# Mutations in a minibinder against a CsgD family regulator

Our target is a DNA-binding CsgD family transcriptional regulator from Streptomycetaceae.

Here is its sequence: MNNDGPVLSALDAQVLEGVARGESTVQLASRLYLSRQGIEYRVGQMLRRFDAPNRPALVARAHALGVFAAGQWPPRVLPERVK

And here is the starting minibinder: SEEERRIAAIREMAKFLKRFLEKLKEEGKFTESMRTTLKAVIYILMFYLPEEEEVMKFLRKAEKIAKEEEPDVEELAEAIREVIEKVEEFLARA

Structure prediction before any mutation:
């Protein structure tokens, strides 16, 4: 394991974890105390960053890049991937 | 190594699908949350197994069913079971 994988803000990590659990934009906004537009902005930025066309693909690419803890459900972003 | 990491990821996804299949059968429902998670796992397996023609065949079948507006839960469960079987066969050879 090396250190060249992606690093996320604490908030983006929480958004990504929620996406991995299948939370809707409304659910994420409510839980994280953000507007729906704020959630969509962050998801959109992550989609571009991870070269993913949609939310399931975002989760898959994050997994492939070692962002999530192995063997764990619900998926959790590894602490070393959070800045 | 990259190959060891690949095999570990595939094994993790098979294990996850087994738990997912149990949940699907217990609840008898396929929710939007479950749809997102299942599609993500299918895409992870496609990423790691693109050269495995038989596995890819069943992954594409499961994906098609998972994308339906209201899939038949029993049909979906059987498709997932078939994916698990083919992935386990691959793992046994690896």
């Amino acid at each position: 394991m090396n250190n060249d994988g992606p690093v996320l803000s604490a908030l983006d990590a929480q958004v990504l974890e929620g996406v991995a659990r299948g939370e809707s934009t409304v659910q994420l906004a409510s839980r994280l105390y953000l507007s729906r537009q704020g959630i969509e902005y962050r998801v959109g930025q992550m989609l571009r960053r991870f070269d993913a066309p949609n939310r399931p693909a975002l989760v898959a690419r994050a997994h492939a890049l070692g962002v999530f803890a192995a063997g764990q459900w619900p998926p959790r972003v590894l602490p070393e991937r959070v800045k | 190594s990259e190959e060891e990491r690949r095999i570990a990821a595939i094994r993790e996804m098979a294990k996850f699908l087994k738990r997912f299949l149990e949940k699907l059968k217990e609840e008898g429902k396929f929710t939007e949350s479950m749809r997102t998670t299942l599609k993500a796992v299918i895409y992870i397996l496609m990423f790691y197994l693109p050269e495995e023609e038989e596995v890819m065949k069943f992954l594409r079948k499961a994906e098609k069913i998972a994308k339906e507006e209201e899939p038949d839960v029993e049909e979906l469960a059987e498709a997932i079971r078939e994916v698990i079987e083919k992935v386990e066969e691959f793992l046994a050879r690896a």

All structures and binding effects here are model predictions, and experiments might tell a different story.

## p.Phe16Leu

Owing to p.Phe16Leu, the complex is predicted to weaken relative to the starting design, our baseline. Phe16, in the binder's first helix, rests against the target's Trp73, and with leucine there the candidate has no reliable placement. Leucine is still hydrophobic, but it probably offers tryptophan less surface than a flat ring does. We keep phenylalanine.

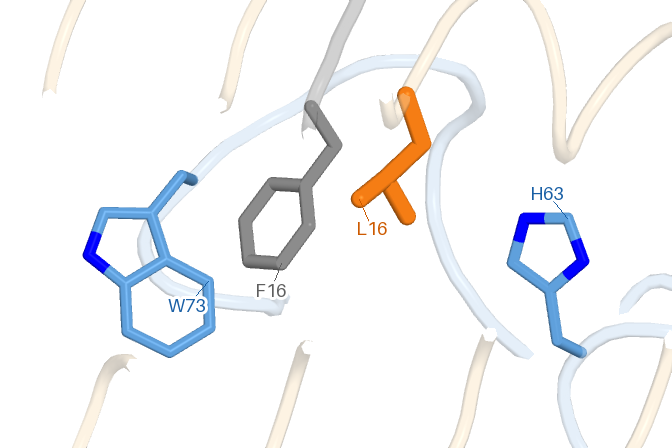
Here is p.Phe16Leu, with the old side chain in gray, the new one in orange, and target residues His63 and Trp73 in blue. These views use one predicted model apiece and draw its polar contacts as dashes; the text follows the consensus of the predictions, so the two can differ.

## p.Ile44Leu

Versus the baseline, p.Ile44Leu is predicted to bind worse. Ile44, in the binder's second helix, lies against Ala60 and His63 on a target helix. With leucine, the binding arrangement becomes uncertain. These two side chains are isomers, so we can suspect that the position of the branch matters here.

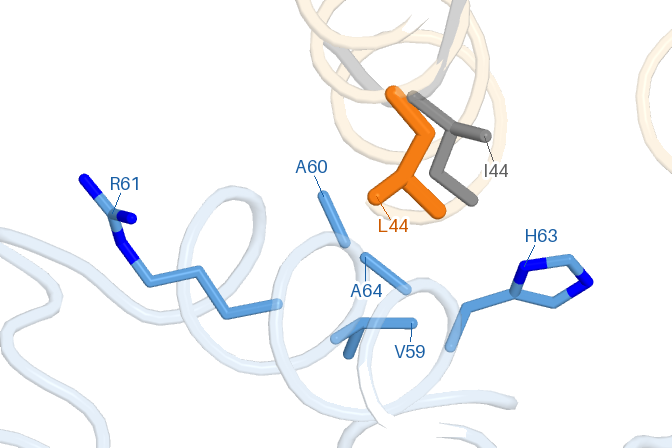
We see p.Ile44Leu laid onto the baseline pose, beside the target's Val59, Ala60, Arg61, His63 and Ala64.

## p.Phe47His

The predicted affinity of the p.Phe47His candidate comes out behind the baseline. One turn further along the binder's second helix, Phe47 covers the target's Ala64, whereas the histidine candidate cannot be placed with confidence. Histidine keeps a ring, but a smaller, more polar one, which may suit alanine's methyl group less well.

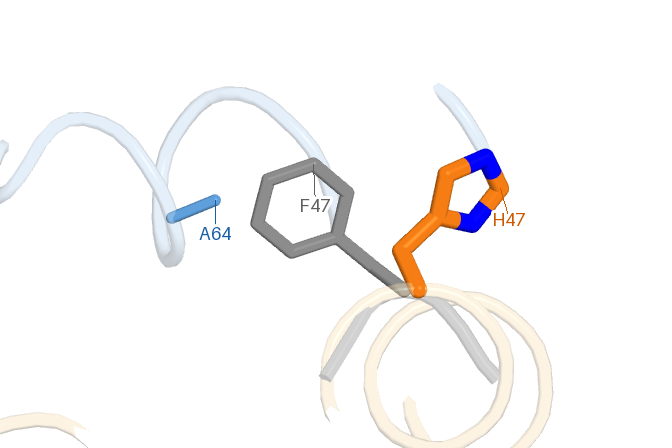
This view superimposes p.Phe47His on the baseline pose, next to the target's Ala64.

## p.Ser33Tyr

In terms of predicted binding, p.Ser33Tyr is a step backward. Ser33, early in the binder's second helix, hydrogen-bonds to the backbone of the target's Arg21 and nestles against the neighboring Gly22. Tyrosine yields no dependable complex. It also has a hydroxyl, but its ring plausibly holds that group too far out for so close an approach.

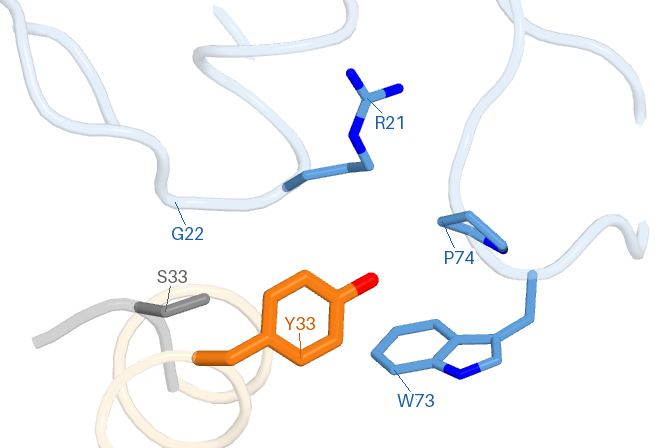
The p.Ser33Tyr mutation appears with target residues Arg21, Gly22, Trp73 and Pro74.

## p.Ser33Asp

With p.Ser33Asp, the modelled complex weakens. We start from the same serine contacts and again end with an uncertain placement. Aspartate is much smaller than tyrosine, so bulk is unlikely to be the whole story. Its charged side chain cannot donate a hydrogen bond, which suggests that this spot prefers a small donor.

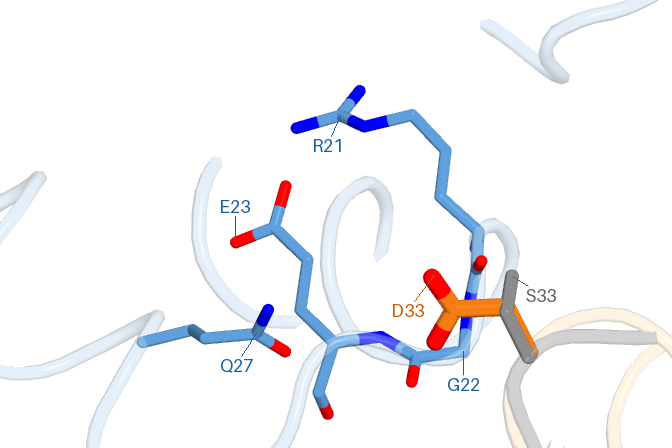
Here p.Ser33Asp is overlaid on the baseline pose, near the target's Arg21, Gly22, Glu23 and Gln27.

## p.Ile44Phe

Compared with the baseline, p.Ile44Phe is expected to bind less well. Where isoleucine fits against the target's Ala60 and His63, phenylalanine gives no trustworthy arrangement. Both an isomer and a larger ring fall short, so the preference seems to be for isoleucine's shape as well as its hydrophobicity.

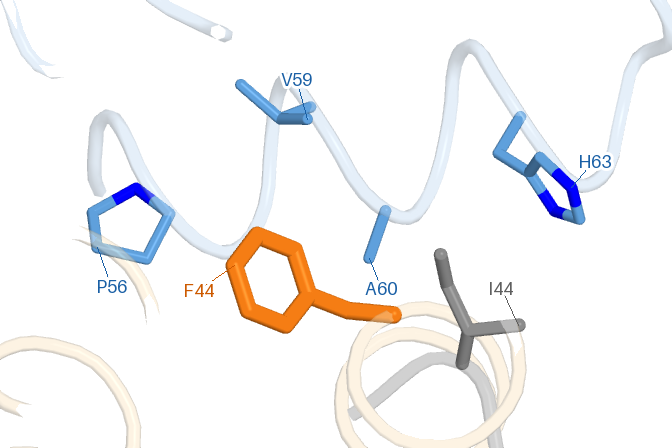
We see p.Ile44Phe among target residues Pro56, Val59, Ala60 and His63.

## p.Tyr48Pro

Set against the baseline, the computed affinity of p.Tyr48Pro falls behind. Tyr48, in the binder's second helix, only grazes the target's Ala64, yet the proline candidate has no clear docking position. Proline restricts the backbone and lacks an amide hydrogen, so it may disturb the helix next to the binder's Phe47.

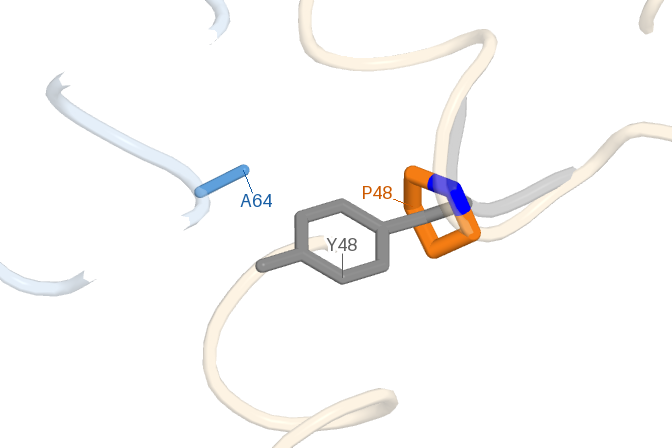
This overlay places p.Tyr48Pro on the baseline pose, with the target's Ala64.

## p.Tyr48Lys

For predicted binding, p.Tyr48Lys is a step down from the baseline. Lysine is comfortable in helices, but the placement is again uncertain. Tyrosine's faint contact with the target's Ala64 does not explain this. Both mutations remove the ring, which may matter in some less direct way. The starting design remains our baseline.

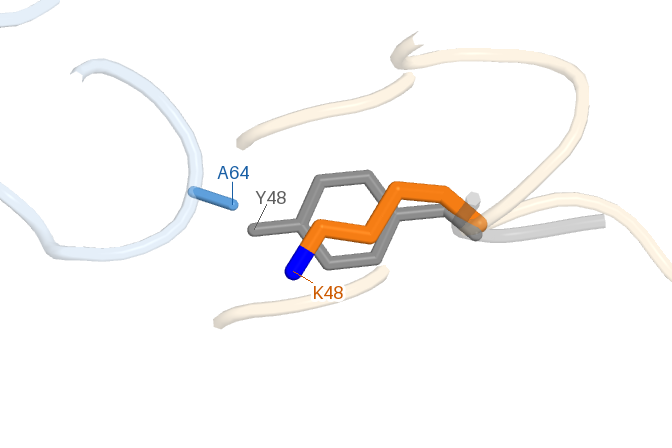
The target's Ala64 is drawn beside p.Tyr48Lys, laid onto the baseline pose.

## p.Lys39Leu

Owing to p.Lys39Leu, the predicted complex strengthens greatly. Both side chains reach from the binder's second helix to the target's Pro56. The likely difference is that leucine meets proline's nonpolar ring without bringing a charge along. Elsewhere, the binder's Thr36 now touches that proline, and its Tyr48 reaches the target's His63. This candidate becomes the baseline.

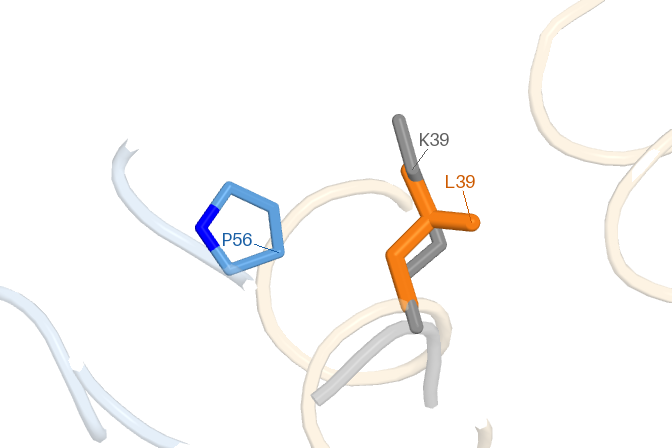
Here is p.Lys39Leu alongside the target's Pro56.

## p.Tyr43Met

Versus the new baseline, p.Tyr43Met is predicted to bind far worse. Tyr43, in the binder's second helix, spans the target's Pro56 and Ala57, while methionine leaves the complex without a convincing arrangement. A flexible chain is probably a poor substitute for a broad, rigid ring over these small residues. Tyrosine stays.

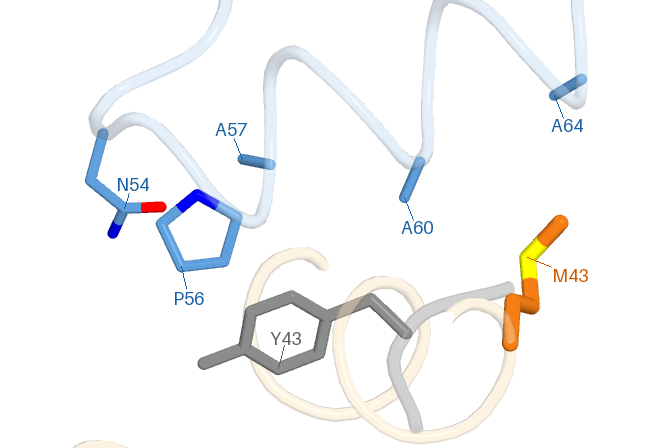
This view shows p.Tyr43Met with the target's Asn54, Pro56, Ala57, Ala60 and Ala64.

## p.Ser33Asp with Leu39 in place

The predicted affinity of p.Ser33Asp trails this baseline too. Here the binder's Ser33 both touches the target's Gly22 and hydrogen-bonds to its backbone. Aspartate keeps the touch but loses the bond, which fits our idea of a small donor. The binder's Thr36 also slips off the target's Pro56, and we keep serine.

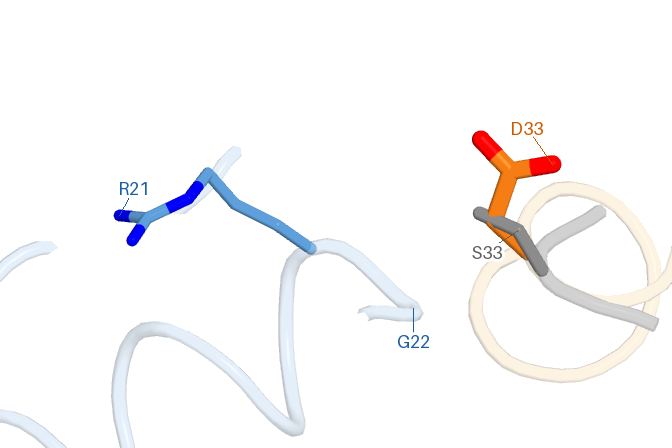
We see p.Ser33Asp next to target residues Arg21 and Gly22.

## p.Phe16Leu with Leu39 in place

In terms of modelled binding, p.Phe16Leu is a large step backward. Leucine still reaches the target's Trp73, but the binder's Ser33 loses its hydrogen bond to the target's Gly22, and the binder's Thr37 leaves the target's Arg21. The phenylalanine in the first helix may therefore help to seat the second helix, and it stays.

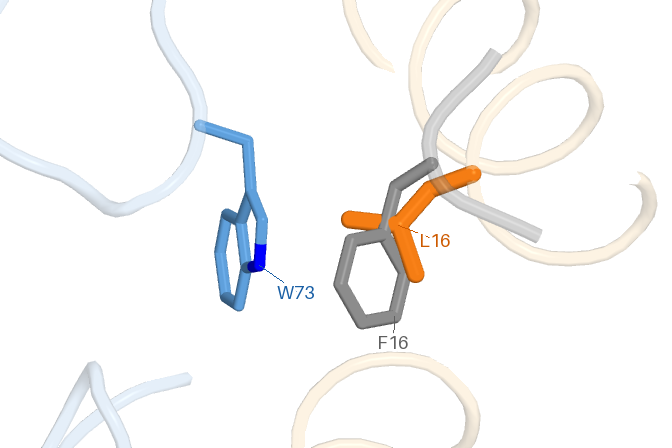
The p.Phe16Leu mutation is drawn with the target's Trp73.

## p.Val41Leu

With p.Val41Leu, the complex is predicted to strengthen. Valine and leucine both contact the target's Trp73 from the binder's second helix, but leucine's extra carbon plausibly fills the space better.

The surroundings shift as well. The binder's Phe16 gains the target's Gly71 and Gln72, and the binder's Thr37 gains Trp73 in the same target loop. In exchange, binder residues Met13 and Thr36 lose the target's Trp73 and Pro56, respectively, and the binder's Ser33 loses its bond to the target's Gly22. We carry Leu41 forward alongside Leu39.

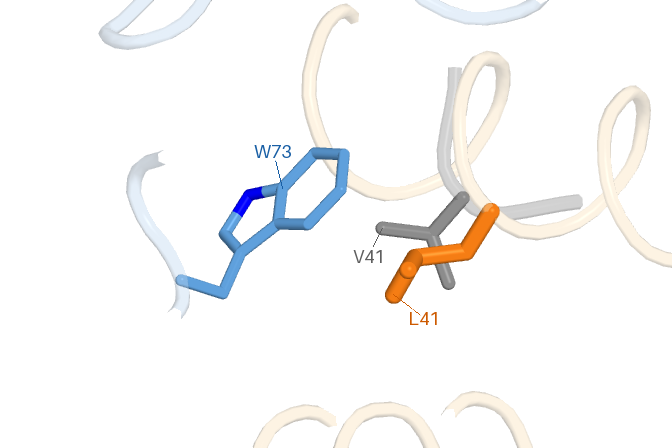
Here is p.Val41Leu beside the target's Trp73.

## p.Thr37Gln

Against that baseline, p.Thr37Gln is expected to bind better. Threonine, in the binder's second helix, leans on the target's Trp73. Glutamine instead lies against the target's Arg21 and Pro74 and hydrogen-bonds to that arginine's backbone, probably because its longer side chain brings an amide within reach. The binder's Ala40 also picks up the target's Pro56. Gln37 joins the baseline.

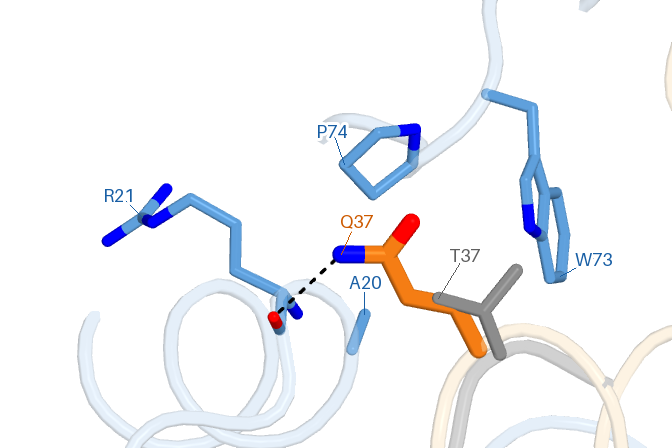
This close-up shows p.Thr37Gln with target residues Ala20, Arg21, Trp73 and Pro74.

## p.Tyr43Leu

The computed affinity of p.Tyr43Leu comes out far behind the baseline. Leucine retains tyrosine's partners on the target, Pro56 and Ala57, although the binder's Gln37 loses its packing against the target's Arg21. Those contacts hardly explain so large a drop. Together with the methionine result, it suggests that tyrosine's ring, or perhaps its hydroxyl, matters. We keep it.

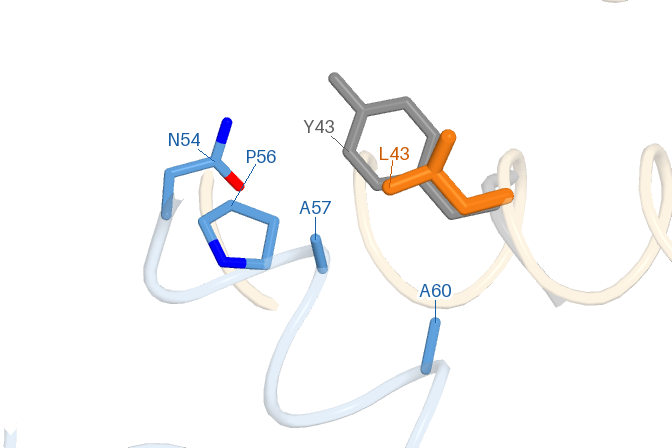
We see p.Tyr43Leu near the target's Asn54, Pro56, Ala57 and Ala60.

## p.Leu41Val

As far as predicted binding goes, p.Leu41Val is a step backward. Valine still touches the target's Trp73, the binder's Met13 regains that tryptophan, and the binder's Glu12 settles against the target's Gly71. But the binder's Phe16 loses the target's Gly71 and Gln72. Leucine's advantage thus holds with Gln37 present, perhaps partly through how it positions that phenylalanine.

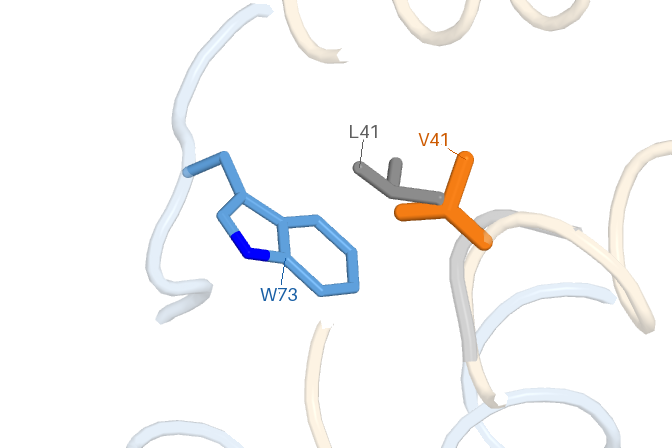
The target's Trp73 is shown next to p.Leu41Val.

## p.Leu41Asp

Owing to p.Leu41Asp, the modelled complex weakens sharply. Leucine's contact with the target's Trp73 gives way to an uncertain placement. Aspartate branches much as leucine does, but burying its charge against tryptophan would probably be costly. Leu41 stays.

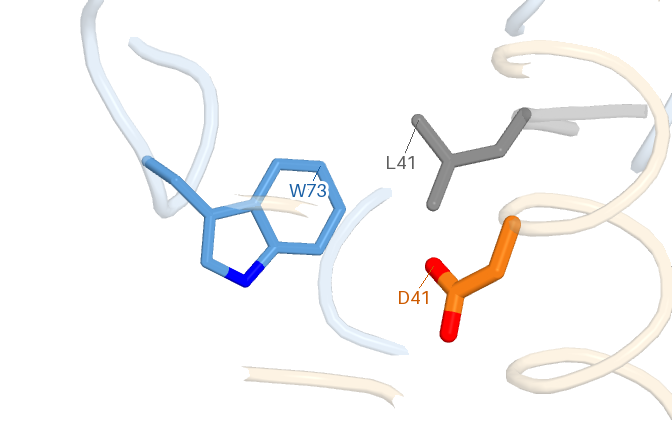
This view shows p.Leu41Asp with the target's Trp73.

## What the predictions favor

The best candidate overall is p.Thr37Gln/p.Lys39Leu/p.Val41Leu. It is predicted to bind far better than the starting design, with a confidently modelled interface.

Here is its sequence: SEEERRIAAIREMAKFLKRFLEKLKEEGKFTESMRTQLLALIYILMFYLPEEEEVMKFLRKAEKIAKEEEPDVEELAEAIREVIEKVEEFLARA

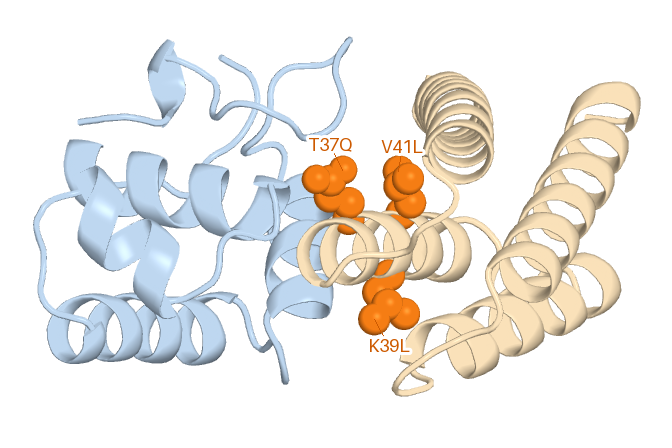
The whole complex shows the target in pale blue and the binder in pale orange, with the p.Thr37Gln/p.Lys39Leu/p.Val41Leu side chains as orange spheres.

So what does this target want? Along its helical surface from Pro56 to Ala64, the predictions favor well-shaped, largely nonpolar binder side chains: Leu39 against the proline, Ala40 beside it, beta-branched Ile44, and the rings of Tyr43 and Phe47. Around the target's Trp73, they favor an aromatic Phe16 and an aliphatic Leu41 on the binder. At the target's Arg21 and Gly22, they favor neutral hydrogen bonders, the binder's short Ser33 and longer Gln37. The binder's Glu12, Met13 and Thr36 also make contact, but like Ala40 they are never varied here.

The predictions argue against charge at binder positions 33, 39 and 41, a bulky ring at 33, and the shorter valine at 41. They also disfavor giving up the rings at 16, 43 and 48, making the ring at 47 more polar, or assuming that another hydrophobic residue can stand in for Ile44.